# Editing a minibinder against a bacterial helix-turn-helix regulator

The starting design is a 68-residue minibinder that lays two helices against its target, a bacterial helix-turn-helix transcriptional regulator. All structures and outcomes here come from computational prediction, and real binding may differ.

Target sequence: MMKPSKIRERYAEQLVANFDSKFFKVLSEPVRVQILKFLILNGSSDIGSIAQALPQDRSVISRHLKFMHEAEILSCEKVSRNVYYDVNAGAIREKLESIAVSIAKCMAECGPCAR

Starting binder: EFEELKKKYRKLLEAIESAPPDDPFDNFLRNKIKKFLKQALEFLDILDDAYKFRRRRRKKKKKKKKKQ

A model of the two together, with the target as the first chain:
Amino acid sequence: MMKPSKIRERYAEQLVANFDSKFFKVLSEPVRVQILKFLILNGSSDIGSIAQALPQDRSVISRHLKFMHEAEILSCEKVSRNVYYDVNAGAIREKLESIAVSIAKCMAECGPCAR
Amino acid sequence: EFEELKKKYRKLLEAIESAPPDDPFDNFLRNKIKKFLKQALEFLDILDDAYKFRRRRRKKKKKKKKKQ
């Protein structure tokens, strides 16, 4: 059985890992917010369609799409010769639910009422 | 679609902001949690607004098709 201070350390380590994740960094670039809005409005879209709607070069857009896919914000599917990106709303919800649970547990274990 | 999740995050933010100064979180961890909660709420607002706008656009397209 772990001591209470070790339990708090475990929760803090989990929270720090989530805070440093790629998910947290998505909003740090305005172009990623623009990509997100485009995909919600238009649905699954290839890189060409996304790049035509935005002022940045295709290579810049491609790099952001890969980052957002690695962060599990976007899903990626190859259909024939084209690669399509879409918003992964389910994964986003699941991630944010998991983090909310972790924060609530940390506050319950670390707050005055936990004692 | 994200409304319940926004409510959960607002409650968490209110709780951490009202915590006493001698909360067992150190200031670094507390400030990181607050920053993350605010960014998560901003993200959820962006998603919610975009999905509401999409729903309105799709209703306009459906009305156009019905008139044909």

The binder's first helix rests Leu5, Tyr9, Leu12 and Ile16 along the target helix spanning Arg93 to Met107. Its longer second helix crosses a mostly hydrophobic surface, from target Ala12 and Phe19, past Phe24 and Leu27, to Ile40 and Leu41. Each variant is built on the baseline, the best design so far.

## Phe36 to Ala and Gln39 to Tyr

Phe36 to Ala with Gln39 to Tyr: likely a better binder than the starting design. Gln39 only grazes target Leu27, whereas tyrosine packs against target Phe24 and Leu27 and hydrogen-bonds to the backbone of Val26 and Leu27. Ala36 gives up target Ile99 and Ile103 but keeps Phe19 and Phe24. Shrinking one side chain may make room for the other, though their contributions cannot be separated. Both edits enter the baseline.

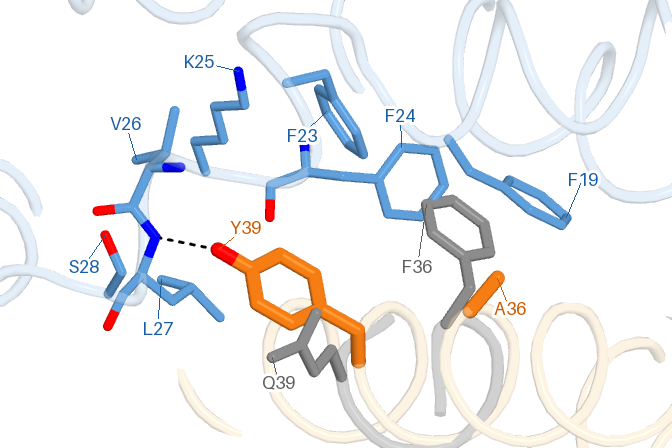
Phe36 to Ala and Gln39 to Tyr near target Phe19, Phe24 and Leu27, with old side chains gray, new ones orange and target residues blue. Only one of the repeated predictions is pictured each time, with dashes for its possible hydrogen bonds; only those that persist from model to model count as bonds in the text.

## Ile33 to Leu and Phe43 to Lys

Should Ile33 become Leu and Phe43 become Lys, predicted recognition of the target deteriorates sharply. Phe43 sits among target Phe23, Leu27, Leu36 and Ile73, and lysine keeps only Leu27. Leu33 retains target Leu15 and adds Ile103, so the likelier culprit is a charge replacing a ring in a hydrophobic pocket.

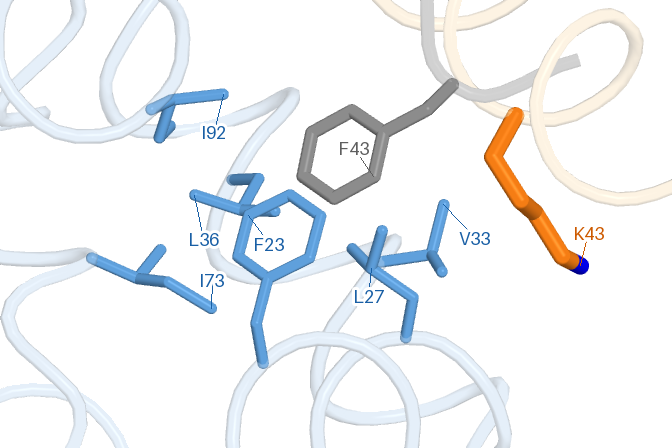
Phe43 to Lys among target Phe23, Leu27, Leu36 and Ile73.

## Leu12 to Met and Asp26 to Gly

With Leu12 to Met and Asp26 to Gly, the modeled complex is about as stable as the baseline. Methionine keeps leucine's contacts with target Ala100 and Ala104 and extends to Ile103 and Met107, to no evident benefit. Position 26 only brushes target Arg8 either way. Neither edit is kept.

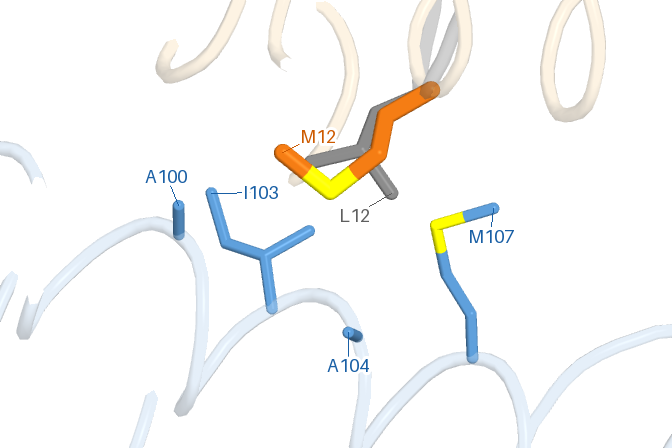
Leu12 to Met beside target Ala100, Ile103, Ala104 and Met107.

## Pro20 to Lys and Phe28 to Tyr

Following Pro20 to Lys and Phe28 to Tyr, predicted affinity increases. The local contacts do not explain why: loop residue 20 loses its faint touch on target Pro112, and either ring at 28 just skims target Val16. Elsewhere, binder Lys8, Phe25 and Ile33 gain packing on target Ala100, Ala12 and Met107, respectively, perhaps through a small repositioning. Both edits join the baseline.

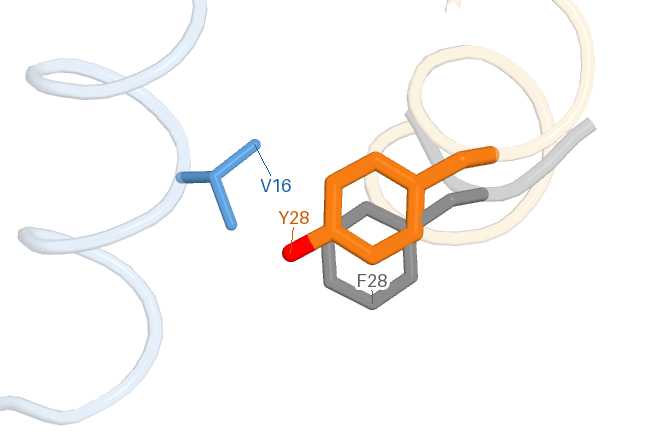
Phe28 to Tyr near target Val16.

## Tyr9 to Trp and Leu37 to Met

In a word, the prediction for Tyr9 to Trp with Leu37 to Met is worse. Tyr9 hydrogen-bonds to the backbone of target Leu96 and Ala100. Tryptophan adds packing on target Ile99 and Ile103 but loses the Ala100 bond, possibly a poor trade. Position 37 contacts target Ile103 either way.

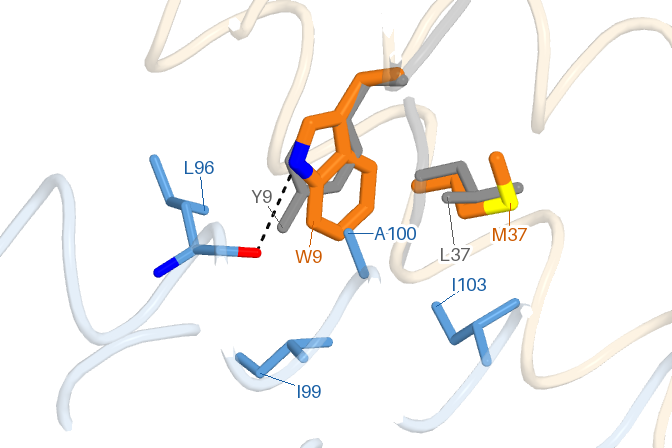
Tyr9 to Trp and Leu37 to Met beside target Leu96, Ile99, Ala100 and Ile103.

## Leu12 to Met and Ala15 to Glu

Leu12 to Met with Ala15 to Glu: likely on par with the baseline. Met12 again reaches target Ile103 and Met107, and Glu15 packs on target Met107 and Cys113, which alanine hardly reaches. Meanwhile, binder Lys8 and Arg57 lose contacts, perhaps offsetting any gain. The baseline stands.

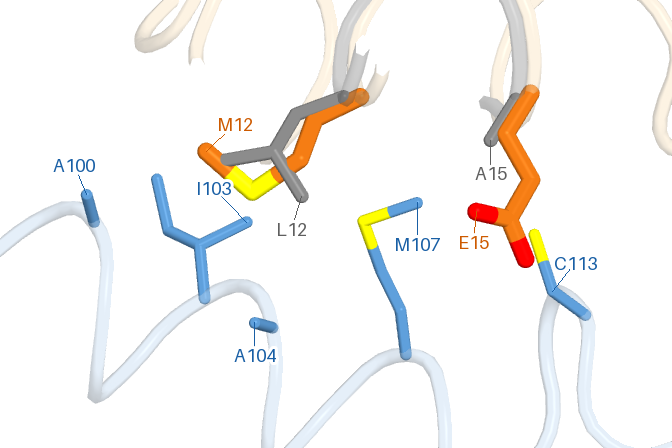
Leu12 to Met and Ala15 to Glu near target Ile103, Met107 and Cys113.

## Ala15 to Val and Tyr51 to Ser

Should Ala15 become Val and Tyr51 become Ser, recognition is expected to deteriorate. Valine gains packing on target Met107 and Cys113, but serine is too short to cover target Ile40 as tyrosine does. Nearby, binder Leu47 loses target Leu36. Removing the ring is the more plausible cause.

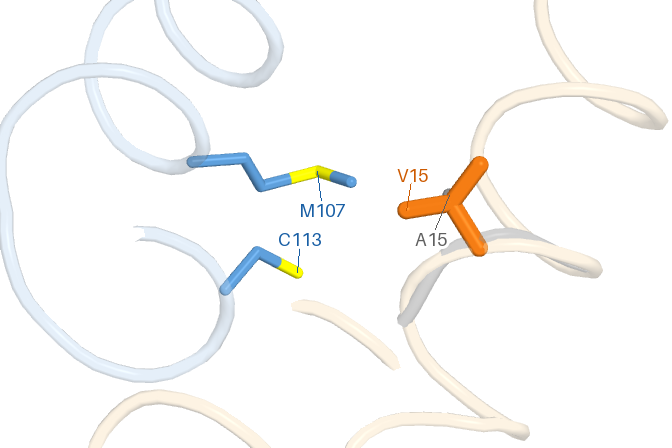
Ala15 to Val beside target Met107 and Cys113.

## Phe25 to Met and Leu37 to Tyr

With Phe25 to Met and Leu37 to Tyr, the modeled complex is destabilized. Phe25 lies against target Glu9, Ala12 and Glu13, while flexible methionine makes only glancing contact there. Tyr37 keeps target Ile103, but binder Lys8, Tyr9 and Leu12 all lose packing on target Ala100. The bulkier residue may be displacing the first helix, although either edit could be responsible.

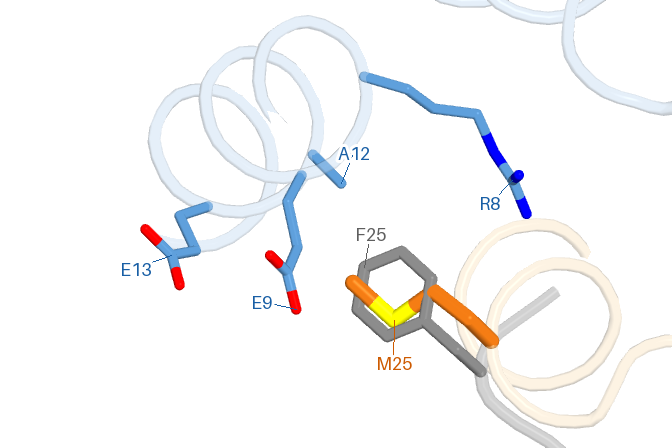
Phe25 to Met near target Arg8, Glu9, Ala12 and Glu13.

## Ala40 to Ser and Asp45 to Thr

After Ala40 to Ser and Asp45 to Thr, predicted affinity is maintained. Alanine grazes target Leu96, and the similarly small serine also brushes Phe24 and Ile99. Position 45 has no lasting target contact in either form. Neither edit is carried forward.

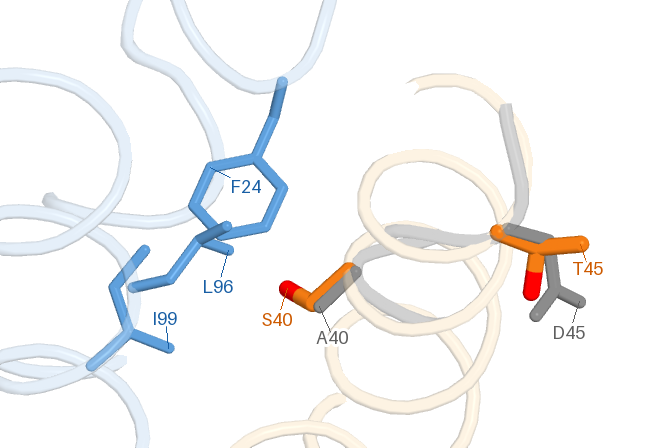
Ala40 to Ser and Asp45 to Thr, with target Phe24, Leu96 and Ile99.

## Ala19 to Leu and Phe25 to Tyr

One word sums up the prediction for Ala19 to Leu with Phe25 to Tyr: neutral. Leu19 turns a light touch on target Pro112 and Cys113 into packing, while Tyr25 keeps target Ala12 but loses Glu9 and Glu13. Binder Asp26 switches its salt bridge from target Arg8 to Arg115. Gains and losses may cancel, and the baseline stays.

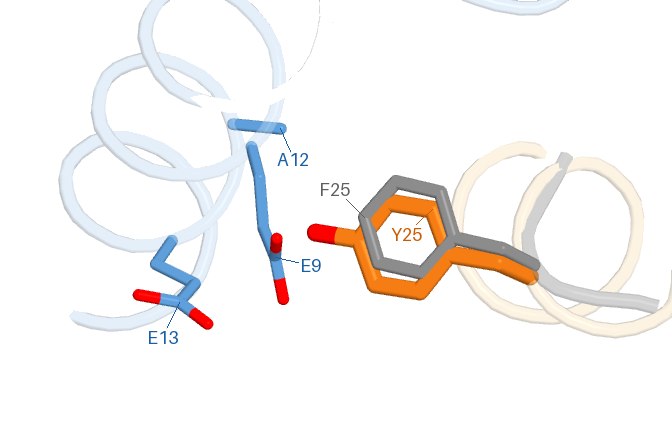
Phe25 to Tyr beside target Glu9, Ala12 and Glu13.

## Ala15 to Glu and Phe53 to Glu

Ala15 to Glu with Phe53 to Glu: probably level with the baseline. Glu15 gains packing on target Met107, and Glu53 still lies on target Leu41, so a ring seems unnecessary there. Binder Arg54 and Arg57 lose their hydrogen bonds to the backbone of target Ile40 and Leu41 at little apparent cost. The edits are set aside.

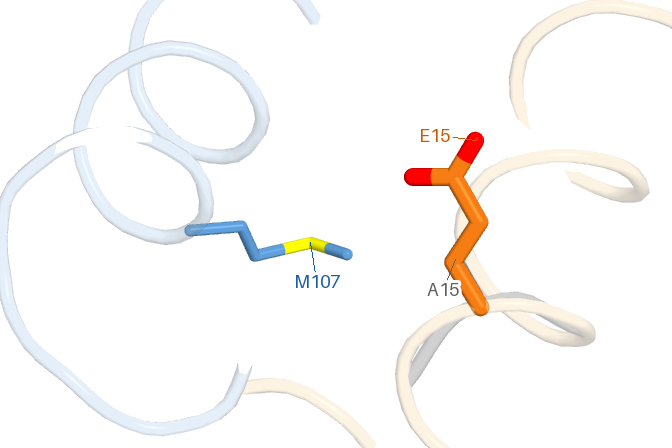
Ala15 to Glu beside target Met107.

## Glu42 to Asp and Phe53 to Arg

Should Glu42 become Asp and Phe53 become Arg, predicted recognition continues essentially unaltered. The shorter aspartate draws back from target Leu27, and arginine loosens contact with target Leu41. Both contacts appear peripheral, and the baseline is retained.

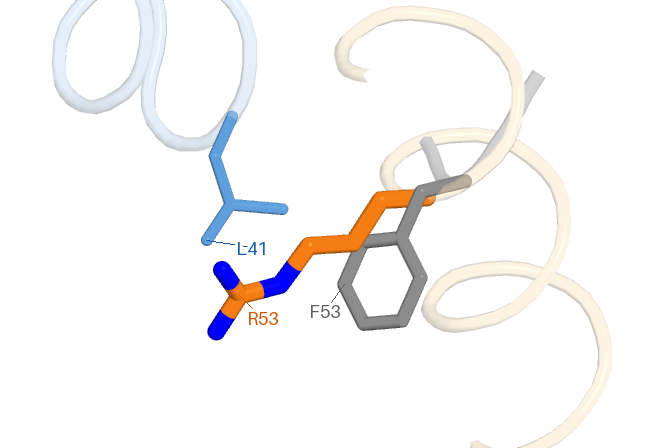
Phe53 to Arg near target Leu41.

## Phe2 to Tyr and Tyr9 to Trp

With Phe2 to Tyr and Tyr9 to Trp, the modeled complex is strongly destabilized. Either ring at position 2 rests on target Arg93. Trp9 again packs more widely, but now lacks the backbone hydrogen bonds to both target Leu96 and Ala100. Both Trp9 variants fare poorly, suggesting that tyrosine's hydrogen bonding matters more than extra surface, though the edit is never tested alone.

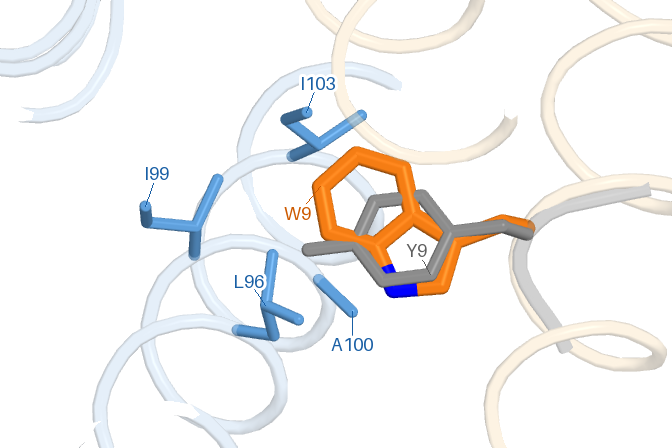
Tyr9 to Trp against target Leu96, Ile99, Ala100 and Ile103.

## Lys32 to Gln and Phe53 to Glu

Following Lys32 to Gln and Phe53 to Glu, computed affinity holds steady. Lysine's long chain lies across target Val16 and Phe19, whereas glutamine keeps only Val16. Glu53 retains target Leu41, and the backbone bonds from binder Arg54 and Arg57 again disappear. These contacts seem dispensable, but the variant earns no place in the baseline.

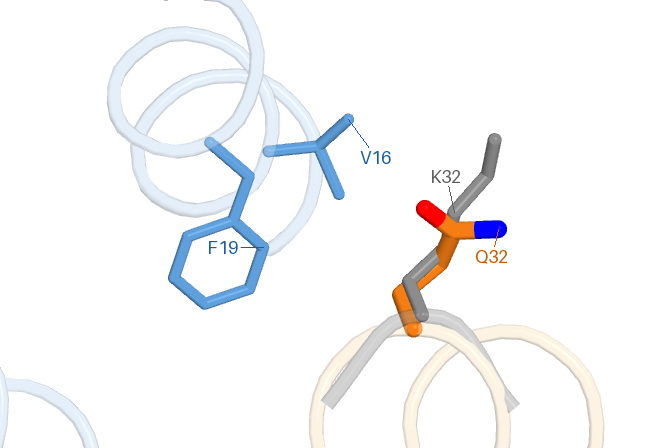
Lys32 to Gln beside target Val16 and Phe19.

## Arg30 to Leu and Tyr51 to Trp

For Arg30 to Leu with Tyr51 to Trp, the predicted verdict is worse. Position 30 still packs on target Pro112 and position 51 on target Ile40, so their contacts offer little explanation. Binder Arg54 loses packing on Ile40, perhaps crowded by the larger ring.

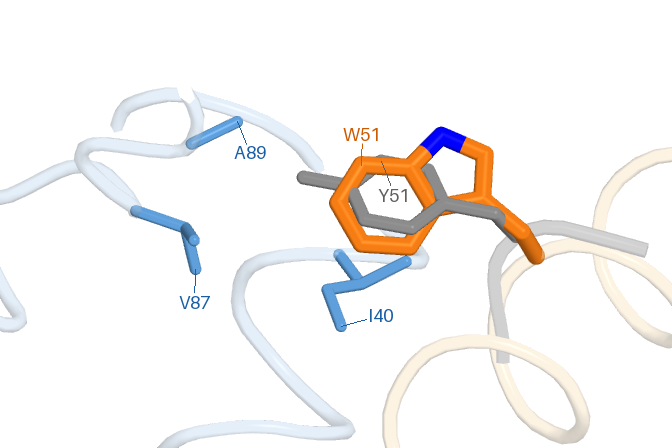
Tyr51 to Trp near target Ile40, Val87 and Ala89.

## Leu12 to Met and Glu14 to Lys

Leu12 to Met with Glu14 to Lys: likely comparable to the baseline. Met12 once more adds target Ile103 and Met107 without apparent reward. Position 14 makes no persistent target contact, which probably explains why reversing its charge is tolerated. Neither edit is adopted.

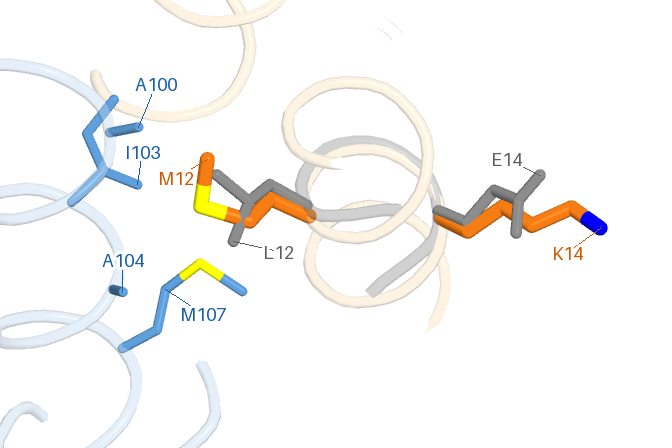
Leu12 to Met and Glu14 to Lys, with target Ala100, Ile103, Ala104 and Met107.

## The resulting design

The best design carries Pro20 to Lys, Phe28 to Tyr, Phe36 to Ala and Gln39 to Tyr. It is predicted to bind far better than the starting design, with a confidently modeled interface.

Final binder: EFEELKKKYRKLLEAIESAKPDDPFDNYLRNKIKKALKYALEFLDILDDAYKFRRRRRKKKKKKKKKQ

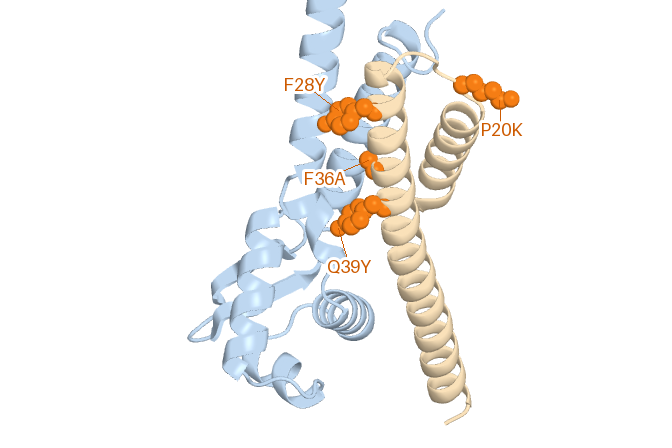
The final complex, with the target pale blue, the binder pale orange and side chains that differ from the start as orange spheres.

## What this target wants

Since every variant pairs two edits, preferences at single positions are inferences. The predictions favor three aromatic anchors on the binder. Phe43 fills the hydrophobic pocket by target Phe23, Leu27 and Ile73. Tyr9 and Tyr39 combine packing with backbone hydrogen bonds, near target Leu96 and Leu27 respectively, with Tyr39 accompanied by a small Ala36.

Around these anchors, the predictions favor keeping Tyr51 over target Ile40, Leu37 against target Ile103, and a ring at binder position 25. Lys20 and Tyr28 help as a pair, for unclear reasons. Binder position 12 accepts leucine or methionine, and positions 14, 45 and 53 tolerate changes in charge.

The predictions argue against a charge at binder position 43, tryptophan at 9, and a much smaller or larger residue at 51. Extra packing at positions 12, 15 and 19 brings no predicted gain in the pairs tried.